Biochemist: The target is mannose-6-phosphate isomerase from Candidatus Peregrinibacteria: MFPVLTNKAMKLRIEEAVAVLKEPWSPVEIGWFNDQVIRLALFRGEYHWHIHEREDEAFLVHNGKLTIQLRDRENIVLHAGEMGVVPKGTEHCPKCEKDTYVLMIEPATLQSEGDR

The starting binder is a nanobody: EVQLVESGGGLVKPGGSLRLSCAASGFTFNTYTMAWFRQAPGKEREFVSKINFFGQSKYADSVKGRFTISRDNAKNSLYLQMNSLRAEDTAVYYCARSNYRAFYLNWIWGQGTLVTVSS

Structure prediction before any mutation:
Amino acid sequence: MFPVLTNKAMKLRIEEAVAVLKEPWSPVEIGWFNDQVIRLALFRGEYHWHIHEREDEAFLVHNGKLTIQLRDRENIVLHAGEMGVVPKGTEHCPKCEKDTYVLMIEPATLQSEGDR
Amino acid sequence: EVQLVESGGGLVKPGGSLRLSCAASGFTFNTYTMAWFRQAPGKEREFVSKINFFGQSKYADSVKGRFTISRDNAKNSLYLQMNSLRAEDTAVYYCARSNYRAFYLNWIWGQGTLVTVSS
Repeated sequence: MFPVLTNKAMKLRIEEAVAVLKEPWSPVEIGWFNDQVIRLALFRGEYHWHIHEREDEAFLVHNGKLTIQLRDRENIVLHAGEMGVVPKGTEHCPKCEKDTYVLMIEPATLQSEGDR
Repeated sequence: EVQLVESGGGLVKPGGSLRLSCAASGFTFNTYTMAWFRQAPGKEREFVSKINFFGQSKYADSVKGRFTISRDNAKNSLYLQMNSLRAEDTAVYYCARSNYRAFYLNWIWGQGTLVTVSS
């Protein structure tokens, strides 16, 4: 008889994931809950302008300083411990002057079976 | 270059067990969500199981309680322990790595390993 698979409560130590992040803009999924995901990424420099048509996105700065540039609106500046929410359909571009570790809390993307 | 090489497939009788392995190379294994998918003849590829950085795992309803996903980050390896196998588990099983582009998840696939469950 094999052990029954159980979903147990978990503690997530963010610094363990930070220690292994080496490439900027390459999120690690560190937690799953309901239809949401917690992703951690290293932000370095300026990303590109983009838009999420169907998803709101929350950013939480773990370490560093993040500027979320917004199209035709005042930027959002986040220090460690601060959060920002970018609603779906809002064009934005993250940037930072120093390496910044950011948690993103957002709906899980649809997983297309058979898609590469 | 990212490589995923599955092994451990074969012929097994209903009720039997099989352990699949996936050897990964060309990337930092432990930072990625890893998964198993399968494709039966004439069907679409379907999700089987996935496991994240901290070892949290999820399963398709059809395999819960029978299959166990695991990873060994020191060996850059992903495993699928398959127990209580049924004829409908017959499929090519694919190792997959998460692949984020513009915050949308895609998958990078291995070549697959065939599992046949038959009397």

Where do they meet?

Structural biologist: The nanobody covers target strands bearing Glu29, Trp32 and Arg39, a helix bearing Glu16, Ala17 and Val20, and neighboring loops. Numbering runs sequentially along each chain, without an antibody scheme. The structures are models, so every effect on binding is a prediction, not a measurement.

Biochemist: What does T33H do? In CDR1, the binder's Thr33 rests against target Trp32.

Structural biologist: That mutant ranks far worse than the start, and the model cannot place it reliably on the target. A histidine ring may be too large for the space that threonine occupies beside the tryptophan.

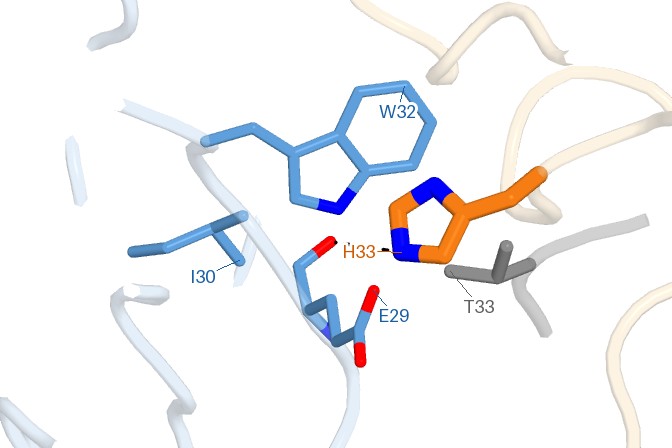
T33H beside target Glu29, Ile30 and Trp32, with the old side chain gray, the new one orange and target residues blue. Here and below, any dashes link polar atoms that lie close in one sampled model; the description keeps to bonds found in a majority of the models.

Biochemist: And K50M? Binder Lys50, in CDR2, also lies against target Trp32.

Structural biologist: It ranks about the same, so the start remains the current lead. Methionine keeps that contact, although the pose shifts and binder Tyr100 loses its hydrogen bond to target Arg39. Lysine's long, flexible chain may matter more here than its charge.

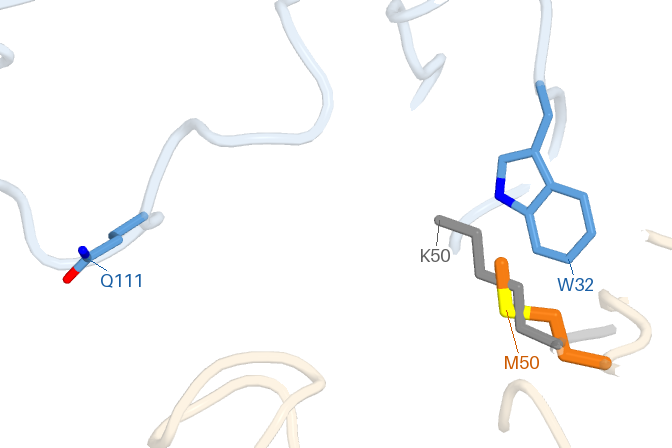
K50M with target Trp32 and Gln111.

Biochemist: Binder Asn52 is another neighbor of target Trp32. What about N52Y?

Structural biologist: It is far less likely to bind, by the model. No dependable pose emerges, so I can only infer that tyrosine's ring crowds a spot suited to the compact asparagine.

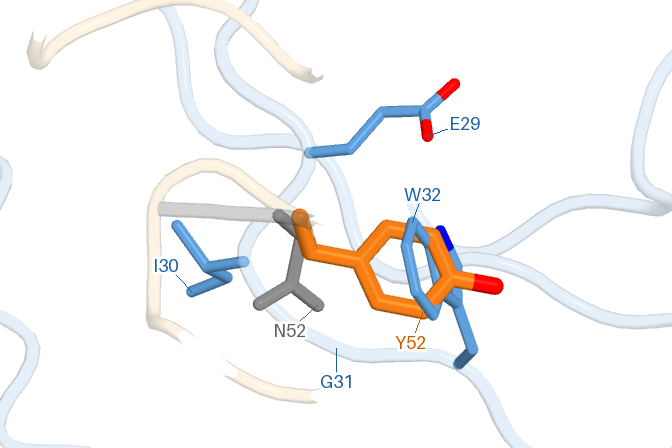
N52Y laid onto the earlier design's pose, with target Glu29, Ile30, Gly31 and Trp32.

Biochemist: How does Y100L fare? In CDR3, binder Tyr100 touches target Pro27 and hydrogen-bonds to target Glu29 and Arg39.

Structural biologist: It ranks level with the start and is not kept. Leucine only grazes target Pro27 and Glu29, and its side chain cannot form hydrogen bonds. The pose shifts and binder Phe54 reaches target Ala17, but the contacts don't really explain why the loss costs so little.

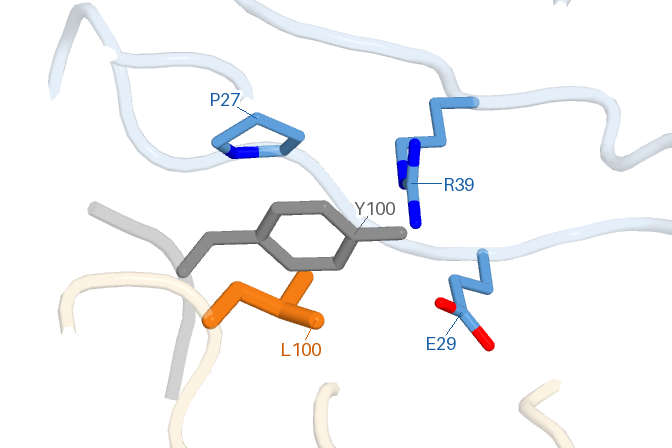
Y100L with target Pro27, Glu29 and Arg39.

Biochemist: What about S57W/F103M? Binder Ser57 hardly reaches target Trp32, while binder Phe103 sits against target Pro27, Tyr47 and Met104.

Structural biologist: This mutant is predicted to bind better and becomes the current lead. In a shifted pose, Trp57 lies along target Leu5, Thr6 and Asn7, with a backbone hydrogen bond to Asn7. Met103 keeps phenylalanine's partners, adds target Trp25, Ala41, Phe43 and Ser112, and pairs its backbone with that of Trp25. Plausibly the broad indole covers unused loop surface while methionine bends to fit where a rigid ring cannot, but neither mutation can take the credit alone.

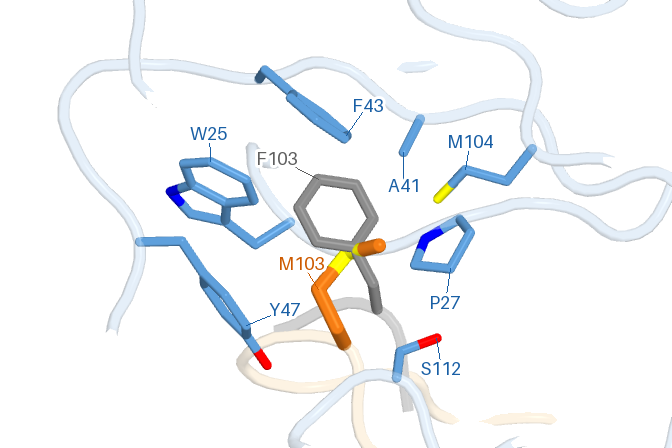
F103M, with the old binder laid onto the new pose, among target residues including Trp25, Pro27, Tyr47 and Met104.

Biochemist: Then what does M103V do to that cluster around target Trp25, Pro27 and Tyr47?

Structural biologist: It ranks worse than the current lead. Valine merely brushes target Glu113, the pose moves, and binder Tyr100 loses its hydrogen bond to target Glu29. A short, branched side chain probably lacks the reach this pocket needs.

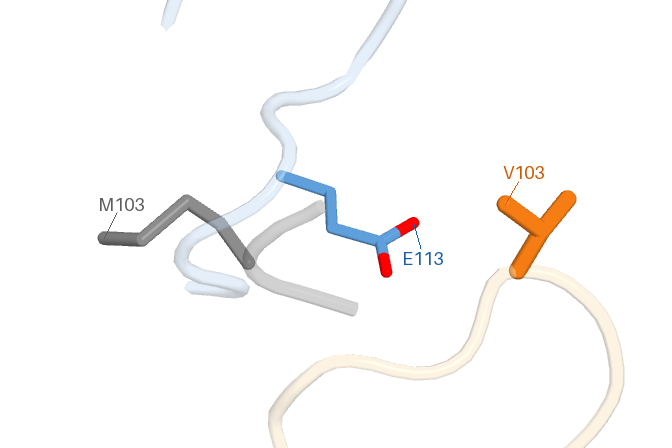
M103V near target Glu113, with the old binder laid onto the new pose.

Biochemist: And Y100L in this background? Binder Tyr100 now touches target Ser26, Pro27 and Glu29, and still hydrogen-bonds to Glu29 and Arg39.

Structural biologist: Here it is predicted to bind worse. Leucine retains only the packing against target Glu29, and binder Met103 loses target Trp25, Pro27 and Tyr47. Tyrosine may help hold CDR3 where methionine can settle, which would explain why the same mutation is tolerated in the starting design.

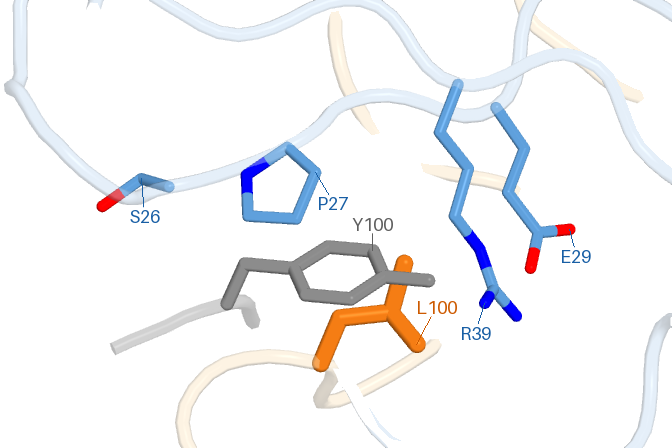
Y100L with target Ser26, Pro27, Glu29 and Arg39.

Biochemist: What happens with F53I? Binder Phe53 meets target Glu16, Ala17 and Val20 on the helix, and Val28 on a strand.

Structural biologist: By the model, it is more likely to bind, and it becomes the current lead. Isoleucine keeps target Val20 and Val28, while binder Phe54 gains target Ala17. A smaller hydrophobic side chain may fit more comfortably between helix and strand, letting its neighbor approach.

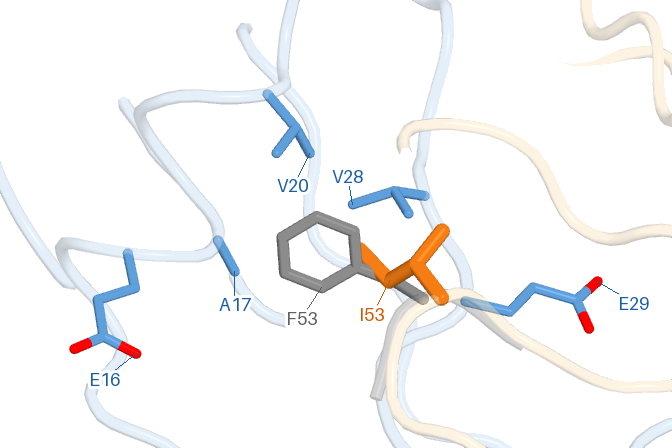
F53I with target Glu16, Ala17, Val20 and Val28.

Biochemist: And K58N? Binder Lys58 lies against target Trp32 and hydrogen-bonds to the backbone of target Asn34.

Structural biologist: The ranking is essentially unchanged, and lysine stays. Asparagine only skims Trp32 and lacks that hydrogen bond, and binder Ile53 loses target Val20. Lysine's contacts here seem dispensable, perhaps because water can satisfy the same backbone group.

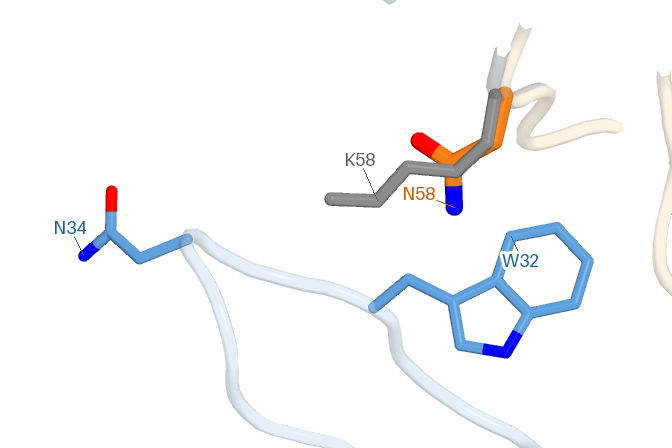
K58N with target Trp32 and Asn34.

Biochemist: What about F29L? Binder Phe29, in CDR1, has no steady contact with the target.

Structural biologist: It ranks better and is carried forward as the current lead. Leucine makes no lasting contact either, though binder Gln56 gains target Gly31 and binder Ile53 loses target Val20. Those changes don't explain the result; altered packing within the nanobody might adjust its loops.

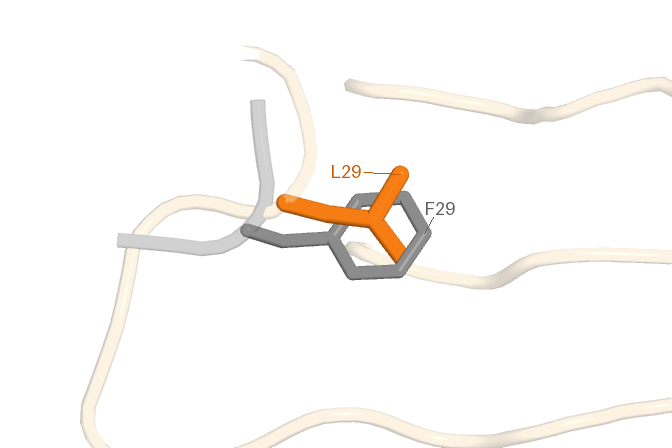
F29L, with no target residue close enough to be drawn.

Biochemist: How about F54L? Binder Phe54 nestles among target Leu12, Glu16, Ala17 and Ile30.

Structural biologist: The model makes this mutant less likely to bind. Leucine contacts target Met10, Lys11 and Leu12, giving up the helix, and binder Ile53 also loses target Ala17. The larger aromatic ring probably bridges loop, helix and strand in a way leucine cannot.

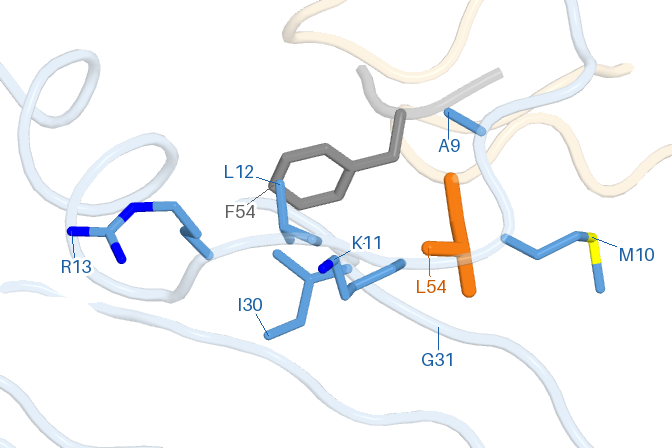
F54L among target residues including Met10, Lys11, Leu12 and Ile30.

Biochemist: What does K50F do, with binder Lys50 still against target Trp32?

Structural biologist: It ranks far worse, and the model finds no convincing placement. Two aromatic rings might look like natural partners, but a rigid phenyl group probably cannot fit where the slender lysine or methionine does.

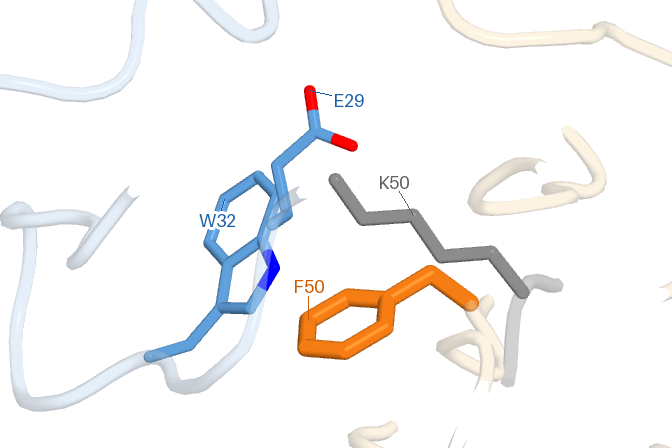
K50F with target Glu29 and Trp32.

Biochemist: And I51T/I53Y? Binder Ile51 only grazes target Trp32, while binder Ile53 now touches target Ala17 and Val28.

Structural biologist: The pair is predicted to bind far worse. Thr51 remains marginal at Trp32, Tyr53 contacts target Leu12 instead, and binder Phe54 loses target Glu16 and Ala17. Tyrosine may be too bulky beside the helix, or threonine may weaken the packing beneath CDR2; the effects can't be separated.

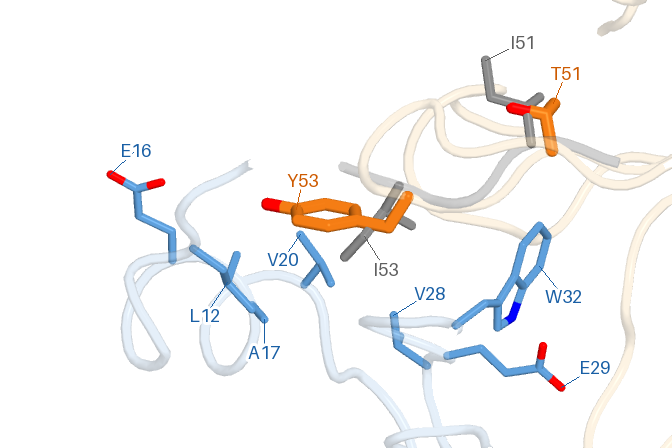
I51T/I53Y with target residues including Leu12, Ala17, Val28 and Trp32.

Biochemist: What about K50T, which puts a smaller side chain at the binder's contact with target Trp32?

Structural biologist: This mutant is far less likely to bind, by the model. Threonine still touches Trp32, but binder Ile53 and Phe54 lose their hold on the target helix. A short, branched residue may keep that contact only by unsettling the rest of CDR2.

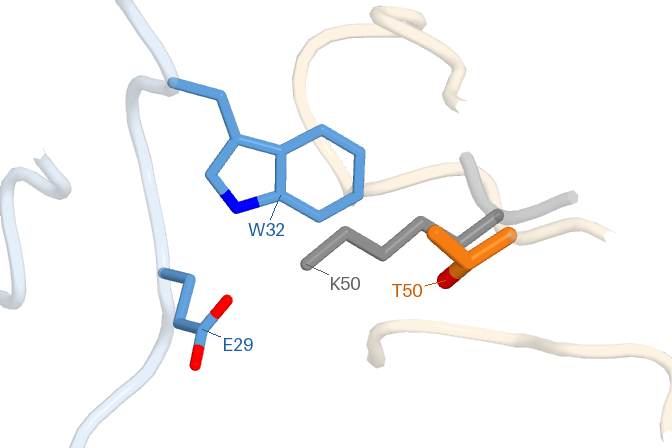
K50T with target Glu29 and Trp32.

Biochemist: Binder Arg101 just brushes target Trp25 and Ser26. How does R101I fare?

Structural biologist: It is predicted to bind about as well, and the current lead stays. Isoleucine is just as peripheral, though binder Gln56 loses target Gly31. The arginine's charge appears to contribute little.

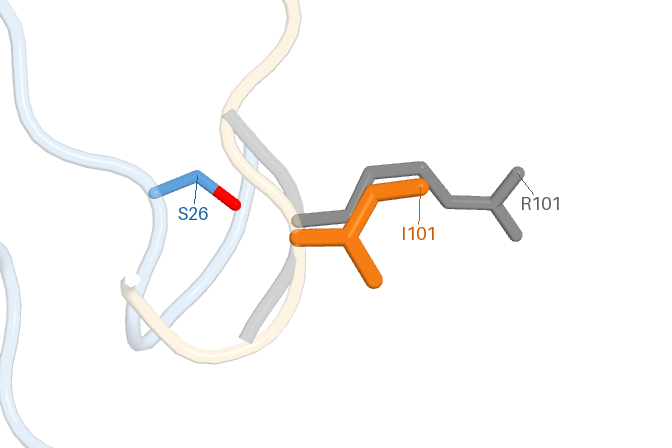
R101I with target Ser26.

Biochemist: And K50L, replacing the binder's lysine against target Trp32 with leucine?

Structural biologist: It ranks far worse. Leucine touches target Trp32 and Leu110, but the pose shifts: binder Thr31, Thr33 and Ile53 lose target Val20, Trp32 and Ala17, respectively. Since methionine is tolerated, albeit in the starting design, I infer that this position needs a long, unbranched chain, and that hydrophobicity alone is not enough.

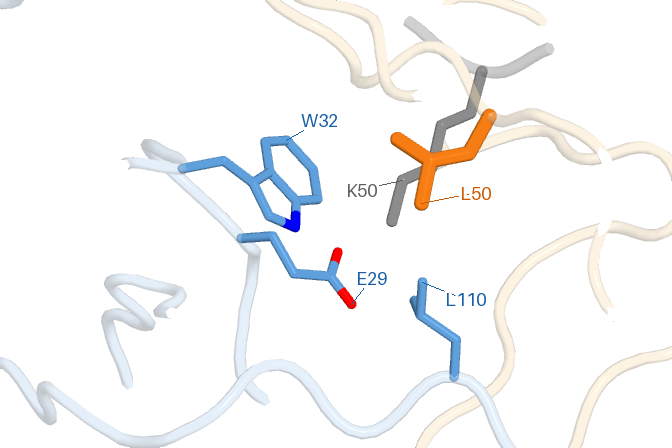
K50L with target Glu29, Trp32 and Leu110.

Biochemist: What about I53V/Q56F? Binder Ile53 touches target Ala17 and Val28. Binder Gln56 lies against target Met10, Gly31 and Trp32, hydrogen-bonding to the Trp32 backbone.

Structural biologist: That combination is predicted to bind worse. Val53 touches target Val20 instead, and Phe56 retains only target Met10. Glutamine's hydrogen bond disappears, as does the one from binder Trp57 to target Asn7, although binder Asn52 gains one to the backbone of target Glu29. Losing glutamine's polar anchor is a plausible cause, but valine's shorter reach could also contribute.

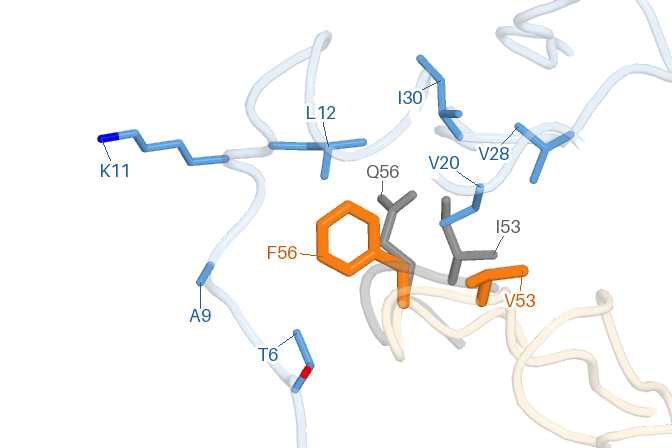
I53V/Q56F with target residues including Leu12, Val20, Val28 and Ile30.

Biochemist: And Y104L? The binder's Tyr104 rests on target Glu113.

Structural biologist: It ranks about the same, and tyrosine stays. Leucine scarcely reaches Glu113, which suggests that this contact carries little weight.

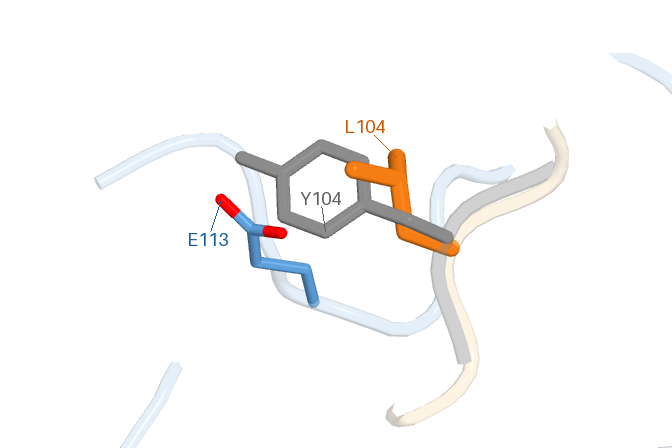
Y104L with target Glu113.

Biochemist: Which design ranks best overall?

Structural biologist: The F29L/F53I/S57W/F103M mutant, which is predicted to bind far better than the start and has a confidently modeled interface. Its sequence is: EVQLVESGGGLVKPGGSLRLSCAASGFTLNTYTMAWFRQAPGKEREFVSKINIFGQWKYADSVKGRFTISRDNAKNSLYLQMNSLRAEDTAVYYCARSNYRAMYLNWIWGQGTLVTVSS

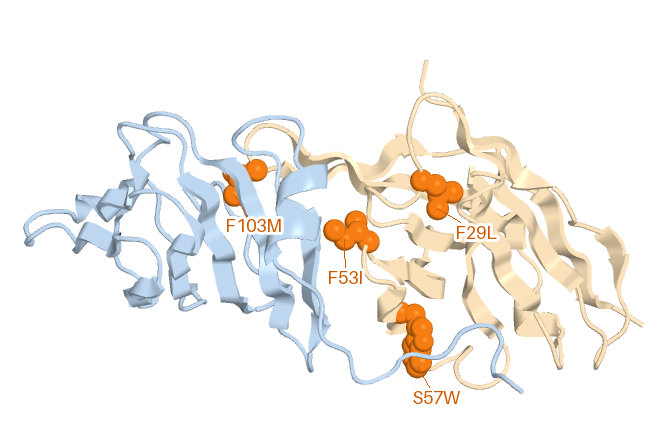
The whole final complex, with the target pale blue, the binder pale orange and side chains that differ from the start as orange spheres.

Biochemist: So what does this target want from a binder?

Structural biologist: Around target Trp32, the predictions favor compact binder residues at 33 and 52 and a long, unbranched chain at 50. Toward the target helix, they favor the binder's medium-sized, hydrophobic Ile53 beside an aromatic Phe54. The best-ranked design also has Gln56 bonding to the target backbone and Trp57 covering the loop around target Asn7, though neither is tested alone.

In CDR3, they favor Tyr100, hydrogen-bonded to target Glu29 and Arg39, and a flexible Met103 reaching toward target Trp25 and Tyr47. Binder Leu29 appears to help indirectly, while binder positions 58, 101 and 104 tolerate the replacements tried. The predictions argue against rings at binder positions 33, 50 and 52, branched side chains at 50, and shortening 54, 100 or 103 once this interface is in place.